Q: Which surface of the target, the bacterial small ribosomal subunit protein bS6, does this nanobody cover?

Target: MTKYEGMLIARQDLGQSQVNDIVASLSEAIKKEGGEVVSVDNWGLKNLAYRIKKNRKGYYVVLNISAPANAIFEYERLARLNEDIIRFMTVKVEEFSSKKEEKAAEEQA

Starting binder: QLQLVESGGGLVQAGGSMRLSCAASRNTYRYLVGWHRQAPGKQRELVAKIDWAGADYADSVKGRFTISRDNTKNTVYLQMNSLKVEDTAVYYCAAEHLNTGAERWGQGTQVTVSS

Folding the sequences together gives this model.
Amino acid sequence: MTKYEGMLIARQDLGQSQVNDIVASLSEAIKKEGGEVVSVDNWGLKNLAYRIKKNRKGYYVVLNISAPANAIFEYERLARLNEDIIRFMTVKVEEFSSKKEEKAAEEQA
Amino acid sequence: QLQLVESGGGLVQAGGSMRLSCAASRNTYRYLVGWHRQAPGKQRELVAKIDWAGADYADSVKGRFTISRDNTKNTVYLQMNSLKVEDTAVYYCAAEHLNTGAERWGQGTQVTVSS
């Protein structure tokens, strides 16, 4: 199975529980197409570098996905249709980003 | 750890073009990547920035410079057109983690624009 990291930004006026519901729905769609969301990294509400669809903040979520391509196509189709998702991008990766790498980057700031 | 290596700098005549590359040790999807420059005797300034959501530019380079990303090569580019002598500087690639704000900087590459 191919590994993907999917980042999405949800609109700022949601609550974390609503964001979690969005992620759960997308995860179920991936599962139905033969994939798996291996882990989810919730970053919470963050300032955006740019205004996106009138939002200056957004909820960042990273999904680590192991799935066939058709599952990714369906996930992206659903994400595109969801008005609560103001931006998303999926990147094919060889390895998921580790917590050690994220922590090391933080320590060097 | 994210590592950044700039390349592509050198000497160019005014009016010319040059492309800088910032090679990253892994994908920069989770980062805001920027090109900064520092001319002799001046403070370092942001020239252009890119994340997965978009790109933005300093007023002094709008229309002349283009930042872009090739995710298959983990590389961010700065295409510099219509170069002016005042574009002479050391150009640095920097990445700021979108979640933590942690910064990594490259070593810099010299760009010299001759009249």

A: It covers a sheet bearing the target's hydrophobic Met7, Trp43, Tyr60 and Met89 and acidic Glu5 and Asp41, plus the Tyr50 loop and a glutamate-rich helix. All structures and outcomes here are computed, with nothing measured. Numbering is sequential along each chain, without an antibody scheme.

Q: Binder Arg26, in CDR1, forms a salt bridge with target Glu101. Does R26Y tend to improve or spoil binding?

A: It is predicted to do neither, so the start remains the reference, the best design so far. Tyrosine only grazes target Lys100. Binder Arg30 takes over Glu101, perhaps compensating.

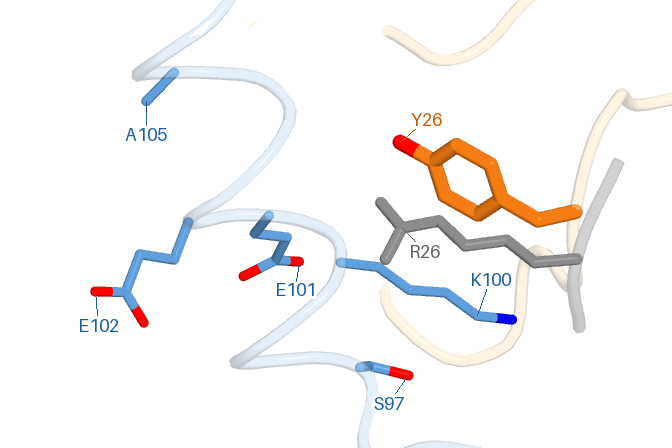
R26Y, with the old side chain gray, the new one orange, and target residues including Lys100 and Glu101 blue. Throughout, dashed lines are the polar contacts of just the one model drawn; only those that persist from model to model count as bonds in the text.

Q: Binder Arg30 pairs with target Glu5, Asp41 and Glu102, while binder Asn99, in CDR3, touches Trp43 and hydrogen-bonds to Lys46. Is R30Y with N99R an improvement?

A: No, it is predicted to be on par, and the reference stays. Tyr30 hydrogen-bonds to target Glu5 and Arg99 pairs with Asp41, so relocating the positive charge may balance out.

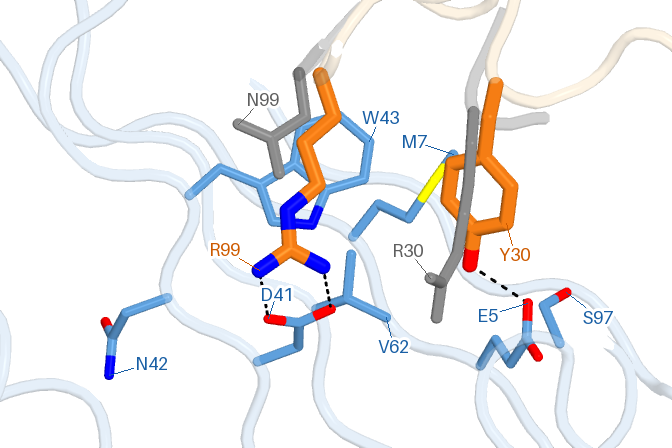
R30Y and N99R near target Glu5, Asp41 and Trp43.

Q: Binder Tyr29 rests against target Met89 and Val91. How does Y29R bind compared with the reference?

A: More tightly, by prediction, and it becomes the reference. Arg29 keeps target Val91 and adds a salt bridge to Glu5, suggesting that this acidic spot prefers a cation to a ring.

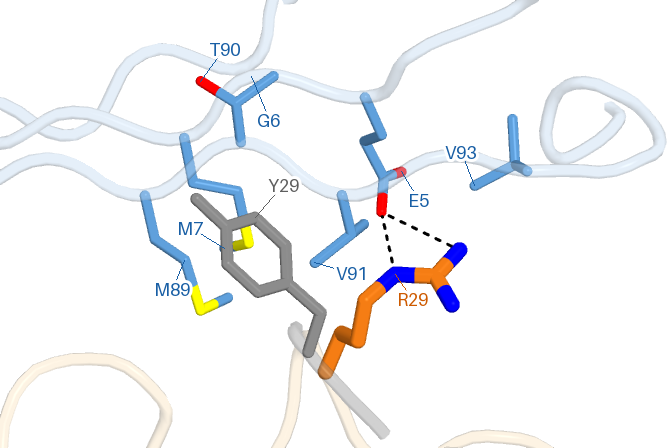
Y29R near target Glu5, Met89 and Val91.

Q: In CDR3, Leu98 touches target Trp43, and Arg104 touches target Gln108. Is L98Y with R104Y expected to enhance or reduce affinity?

A: It is expected to reduce it greatly. No reliable binding arrangement emerges, so contacts cannot explain the loss or assign it to either mutation.

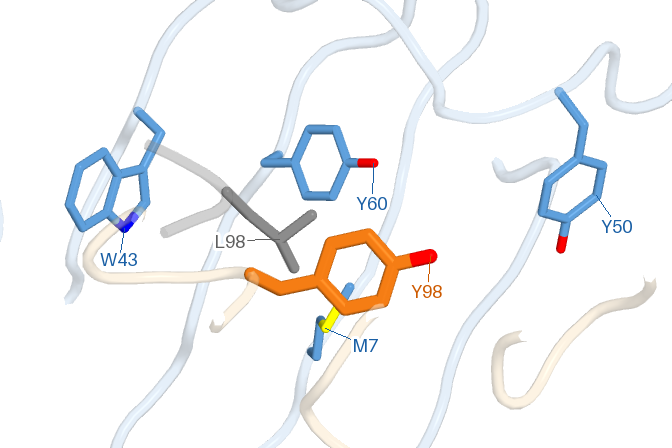
L98Y near target Trp43 and Tyr60.

Q: Gly54, in CDR2, makes a backbone hydrogen bond to target Tyr50, and binder Asn99 still holds Trp43 and Lys46. Does G54M with N99F strengthen or weaken the complex?

A: It sharply weakens the modelled complex. Met54 adds packing against target Tyr50 and Arg87, while Phe99 trades the Lys46 bonds for hydrophobic contacts. Losing those bonds may matter, though this step isolates neither mutation.

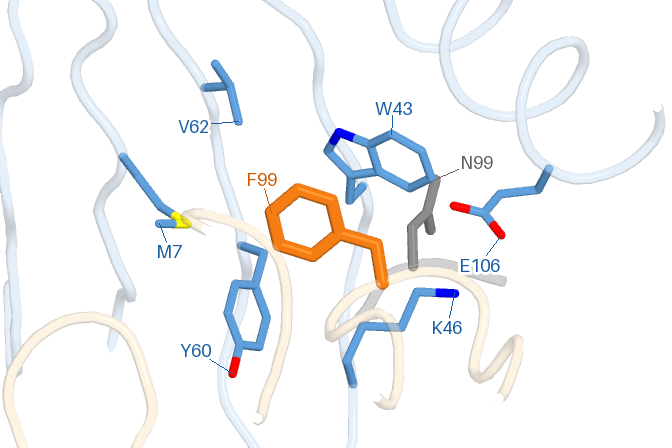
N99F near target Trp43, Lys46 and Tyr60.

Q: Binder Asp51, in CDR2, touches and hydrogen-bonds to target Tyr50. Does D51M improve or spoil binding?

A: It spoils predicted binding. Methionine keeps the contact without the bond, and binder Trp52 loses target Leu8 and Tyr60. The longer side chain may unsettle its neighbor.

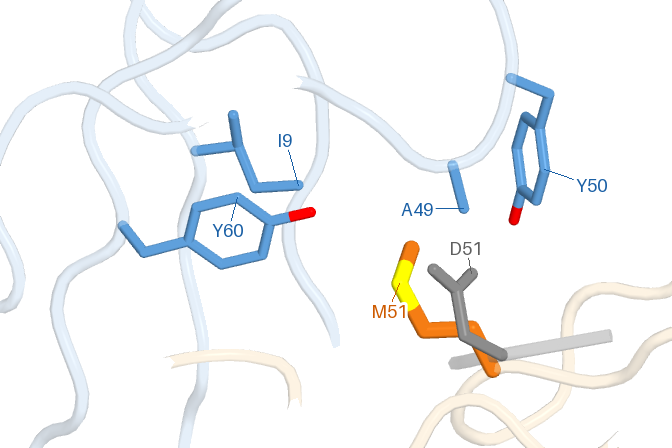
D51M near target Tyr50 and Tyr60.

Q: Binder Arg29 pairs with target Glu5 and touches Val91. Is R29H an improvement?

A: No, it is a predicted setback. Histidine touches target Met7 and Val91 and hydrogen-bonds to Glu5, but a mostly neutral ring is probably a poor replacement for the charge.

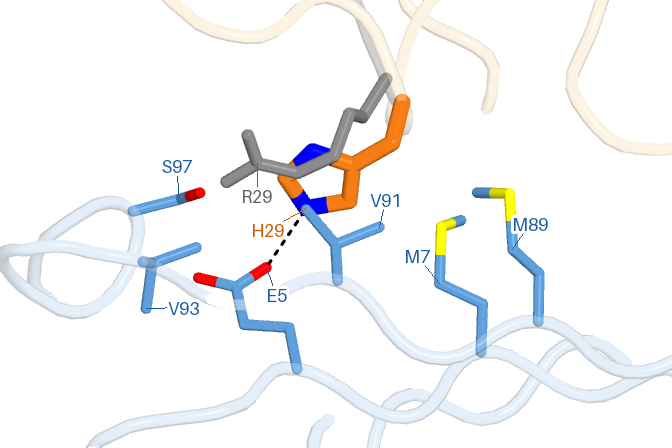
R29H near target Glu5, Met7 and Val91.

Q: Binder Asn99 lies against target Trp43 and bonds to Lys46. How does N99F alone compare with the reference?

A: It is predicted to bind far more weakly. The ring meets target Trp43, Tyr60 and Val62 but gives up Lys46, and binder Arg30 and Leu98 lose Trp43. It seems to displace useful neighbors.

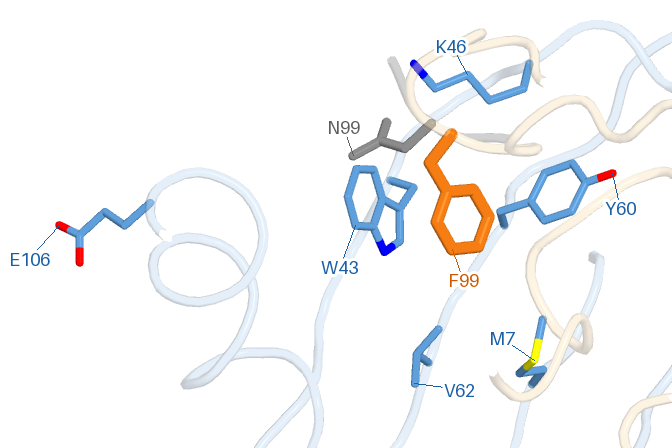
N99F near target Trp43, Tyr60 and Val62.

Q: Binder Leu98 leans on target Trp43. Is L98M expected to enhance or reduce affinity?

A: It is expected to reduce it. Methionine still reaches Trp43, but binder Leu32 and Asp51 lose target Ala49 and Tyr50. Branched leucine may seat the binder better than a flexible chain does.

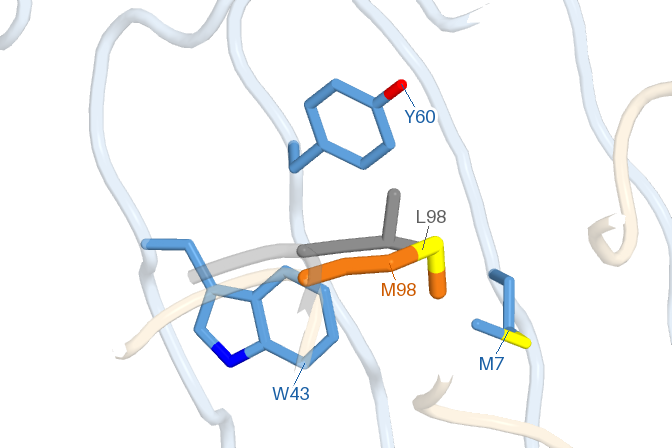
L98M near target Met7, Trp43 and Tyr60.

Q: Binder Arg30 bridges to target Glu5, Asp41 and Glu102, and binder Asp51 bonds to Tyr50. Does R30H with D51T strengthen or weaken the complex?

A: It strengthens the predicted complex, and both mutations join the reference. His30 hydrogen-bonds to target Glu5 and touches Trp43 and Glu101, Thr51 just brushes Ala49, and binder Arg29 gains Met7. With salt bridges lost, the contacts don't readily explain the gain, and neither mutation can take sole credit.

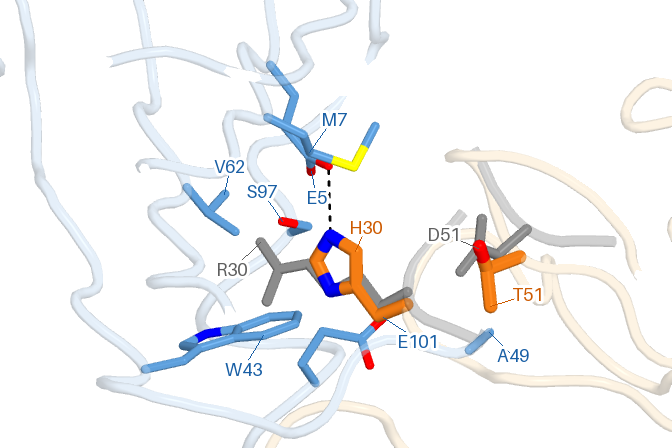
R30H and D51T near target Glu5, Trp43 and Ala49.

Q: Binder Arg29 now engages target Glu5, Met7 and Val91, while Glu103 in CDR3 hardly reaches target Gln108. Does R29Q with E103G improve or spoil binding?

A: The prediction is that it spoils it. Gln29 retains only target Met7, and Gly103 has no stable partner. The missing salt bridge is a plausible cause, though glycine could also loosen CDR3.

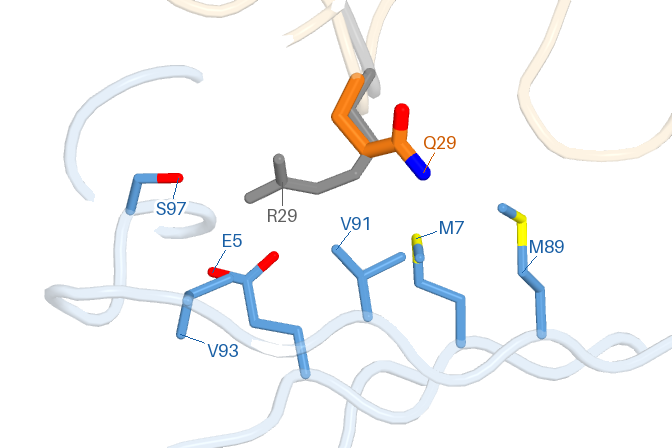
R29Q near target Glu5, Met7 and Val91.

Q: Trp52, in CDR2, nestles among target Met7, Leu8, Ile9, Tyr60, Arg87, Phe88 and Met89, and binder His97 touches Trp43. Is W52I with H97K an improvement?

A: No, it is predicted to be far worse. The binder cannot be placed with confidence, so its contacts are unknown. Removing the large ring is a reasonable suspect, but H97K may contribute.

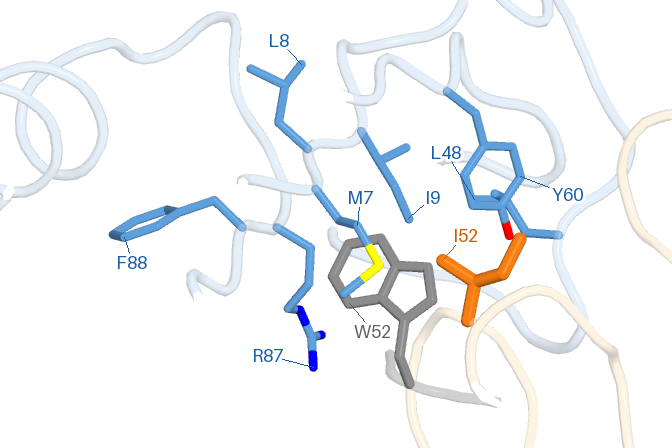
W52I, laid onto the earlier design's pose, near target Met7, Ile9 and Tyr60.

Q: Binder Arg26 now only skims target Ala104, and binder Asn99 keeps Trp43 and a backbone bond to Lys46. How does R26N with N99K compare?

A: It binds more tightly in the prediction and becomes the reference. Asn26 makes no lasting contact, whereas Lys99 keeps the old partners and adds salt bridges to target Asp41 and Glu102. That charge pairing is the likelier cause, although the mutations come together.

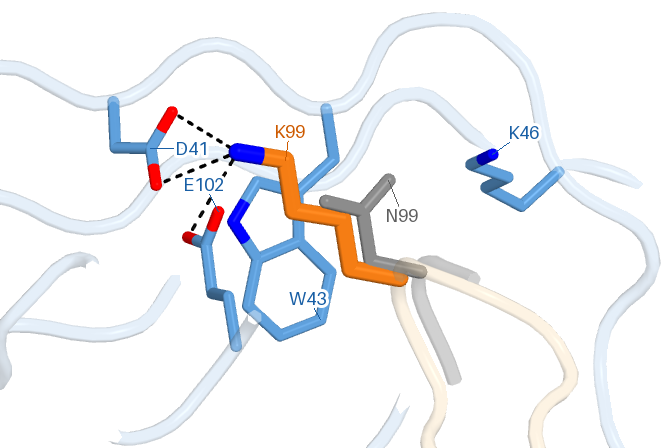
N99K near target Asp41, Trp43, Lys46 and Glu102.

Q: Binder Gly54 holds target Tyr50 through a backbone bond. Is G54I expected to enhance or reduce affinity?

A: A large reduction is expected. Isoleucine keeps the bond and presses against target Tyr50 and Arg87, but binder Trp52 loses Leu8 and binder Arg29 loses Met7. Bulk here may distort the loop or shift the binder.

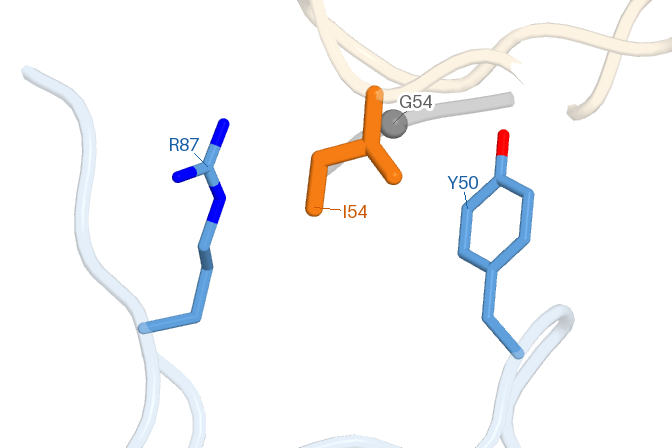
G54I near target Tyr50 and Arg87.

Q: Binder Trp52 fills the patch around target Met7, Ile9, Tyr60 and Met89. Does W52A strengthen or weaken the complex?

A: It greatly weakens the computed complex. Alanine reaches only target Met89, presumably leaving most of that hydrophobic patch unfilled.

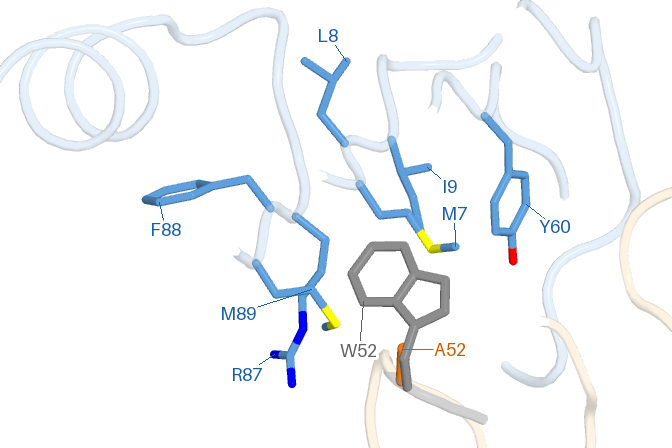
W52A near target Ile9, Tyr60 and Met89.

Q: Binder Gly54 bonds to target Tyr50, and binder Arg104 just grazes Gln108. Does G54A with R104K improve or spoil binding?

A: It is predicted to spoil it. Lys104 has no steady partner. Ala54 keeps its bond and leans on target Tyr50, but binder Ala53 loses its own backbone bond there. Even a methyl may crowd this loop, though R104K could share the blame.

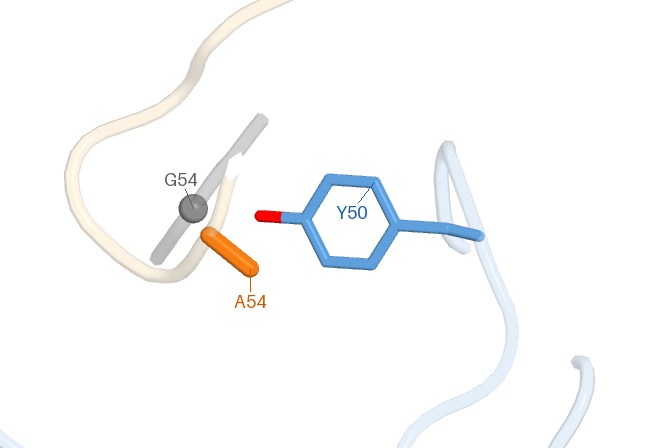
G54A beside target Tyr50.

Q: Binder Arg29 pairs with target Glu5, and binder Lys99 with Asp41 and Glu102. Is R29L with K99A an improvement?

A: No, it is a large predicted setback, with no trustworthy structure to inspect. Removing both cations plausibly costs the attraction to those acids, but their separate shares are unknown.

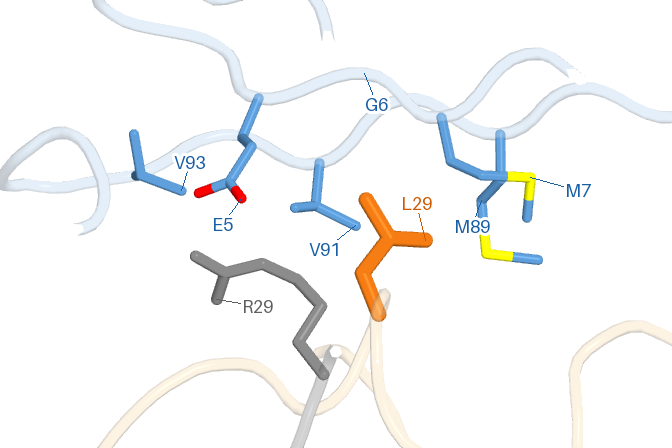
R29L near target Glu5, Met7 and Val91.

Q: Binder Trp52 spans the target from Met7 and Tyr60 across to Arg87 and Phe88. How does W52F compare with the reference?

A: Its modelled binding is weaker. Phenylalanine keeps target Met7, Ile9, Tyr60 and Met89 but misses Leu8, Arg87 and Phe88. Partial filling would explain why it suffers less than alanine.

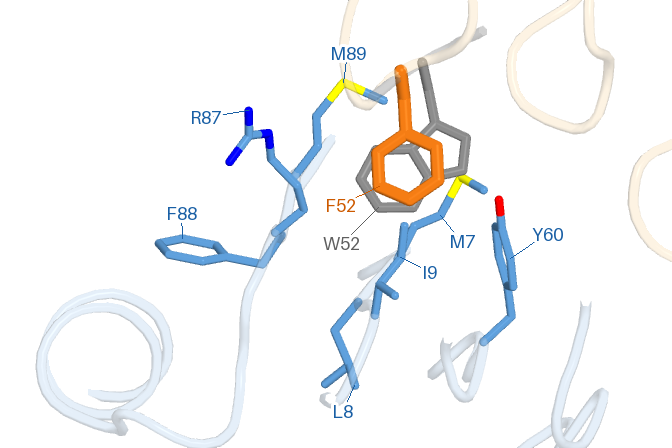
W52F near target Met7, Leu8, Tyr60 and Phe88.

Q: Binder Lys99 lies along target Trp43 and bridges to Asp41 and Glu102. Does K99F strengthen or weaken the complex?

A: It is predicted to weaken it severely. Phe99 meets target Trp43, Tyr60 and Val62 and keeps the Lys46 backbone bond, but the salt bridges vanish and binder His30 loses Trp43. Lost charge and crowding probably both count.

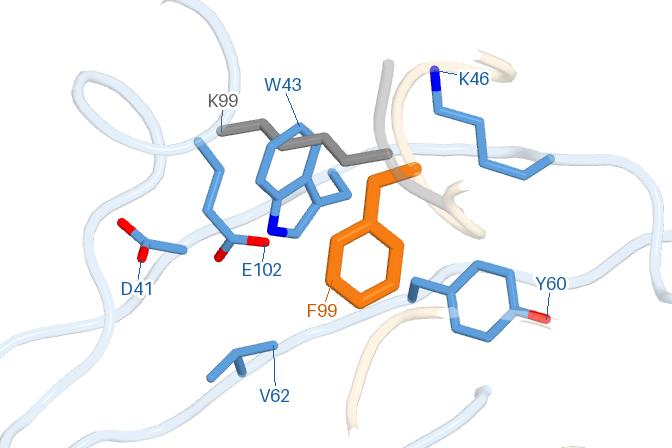
K99F near target Asp41, Trp43 and Glu102.

Q: Which design is best overall?

A: The one carrying R26N, Y29R, R30H, D51T and N99K, which is predicted to bind far better than the start.

Its sequence: QLQLVESGGGLVQAGGSMRLSCAASNNTRHYLVGWHRQAPGKQRELVAKITWAGADYADSVKGRFTISRDNTKNTVYLQMNSLKVEDTAVYYCAAEHLKTGAERWGQGTQVTVSS

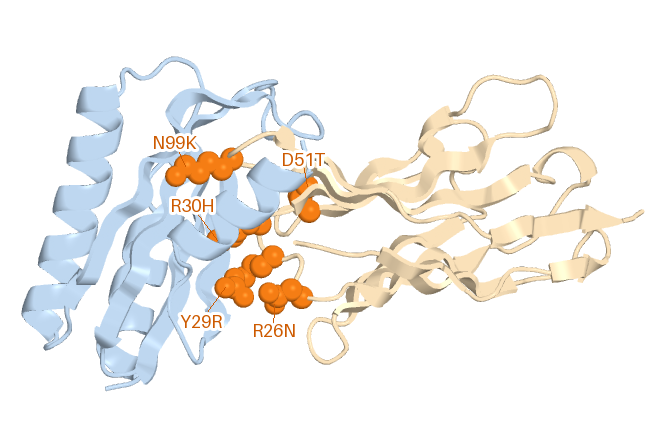
The final complex, target pale blue and binder pale orange, with side chains that differ from the start as orange spheres.

Q: What does this target want from a binder?

A: The predictions favor a large aromatic anchor together with well-placed positive charges. On the binder, that means tryptophan at 52 for the hydrophobic patch, arginine at 29 for target Glu5, and lysine at 99 for target Asp41 and Glu102. They also favor leucine at 98 against target Trp43 and glycine at 54 beside target Tyr50. Binder His30 and Thr51 are supported only as a pair, and position 26 appears tolerant.

They disfavor shrinking 52, removing the charge at 29, adding bulk at 54, methionine at 51 or 98, and phenylalanine at 99. Extra hydrophobic contact seems not to pay when it disturbs the residues already holding the interface.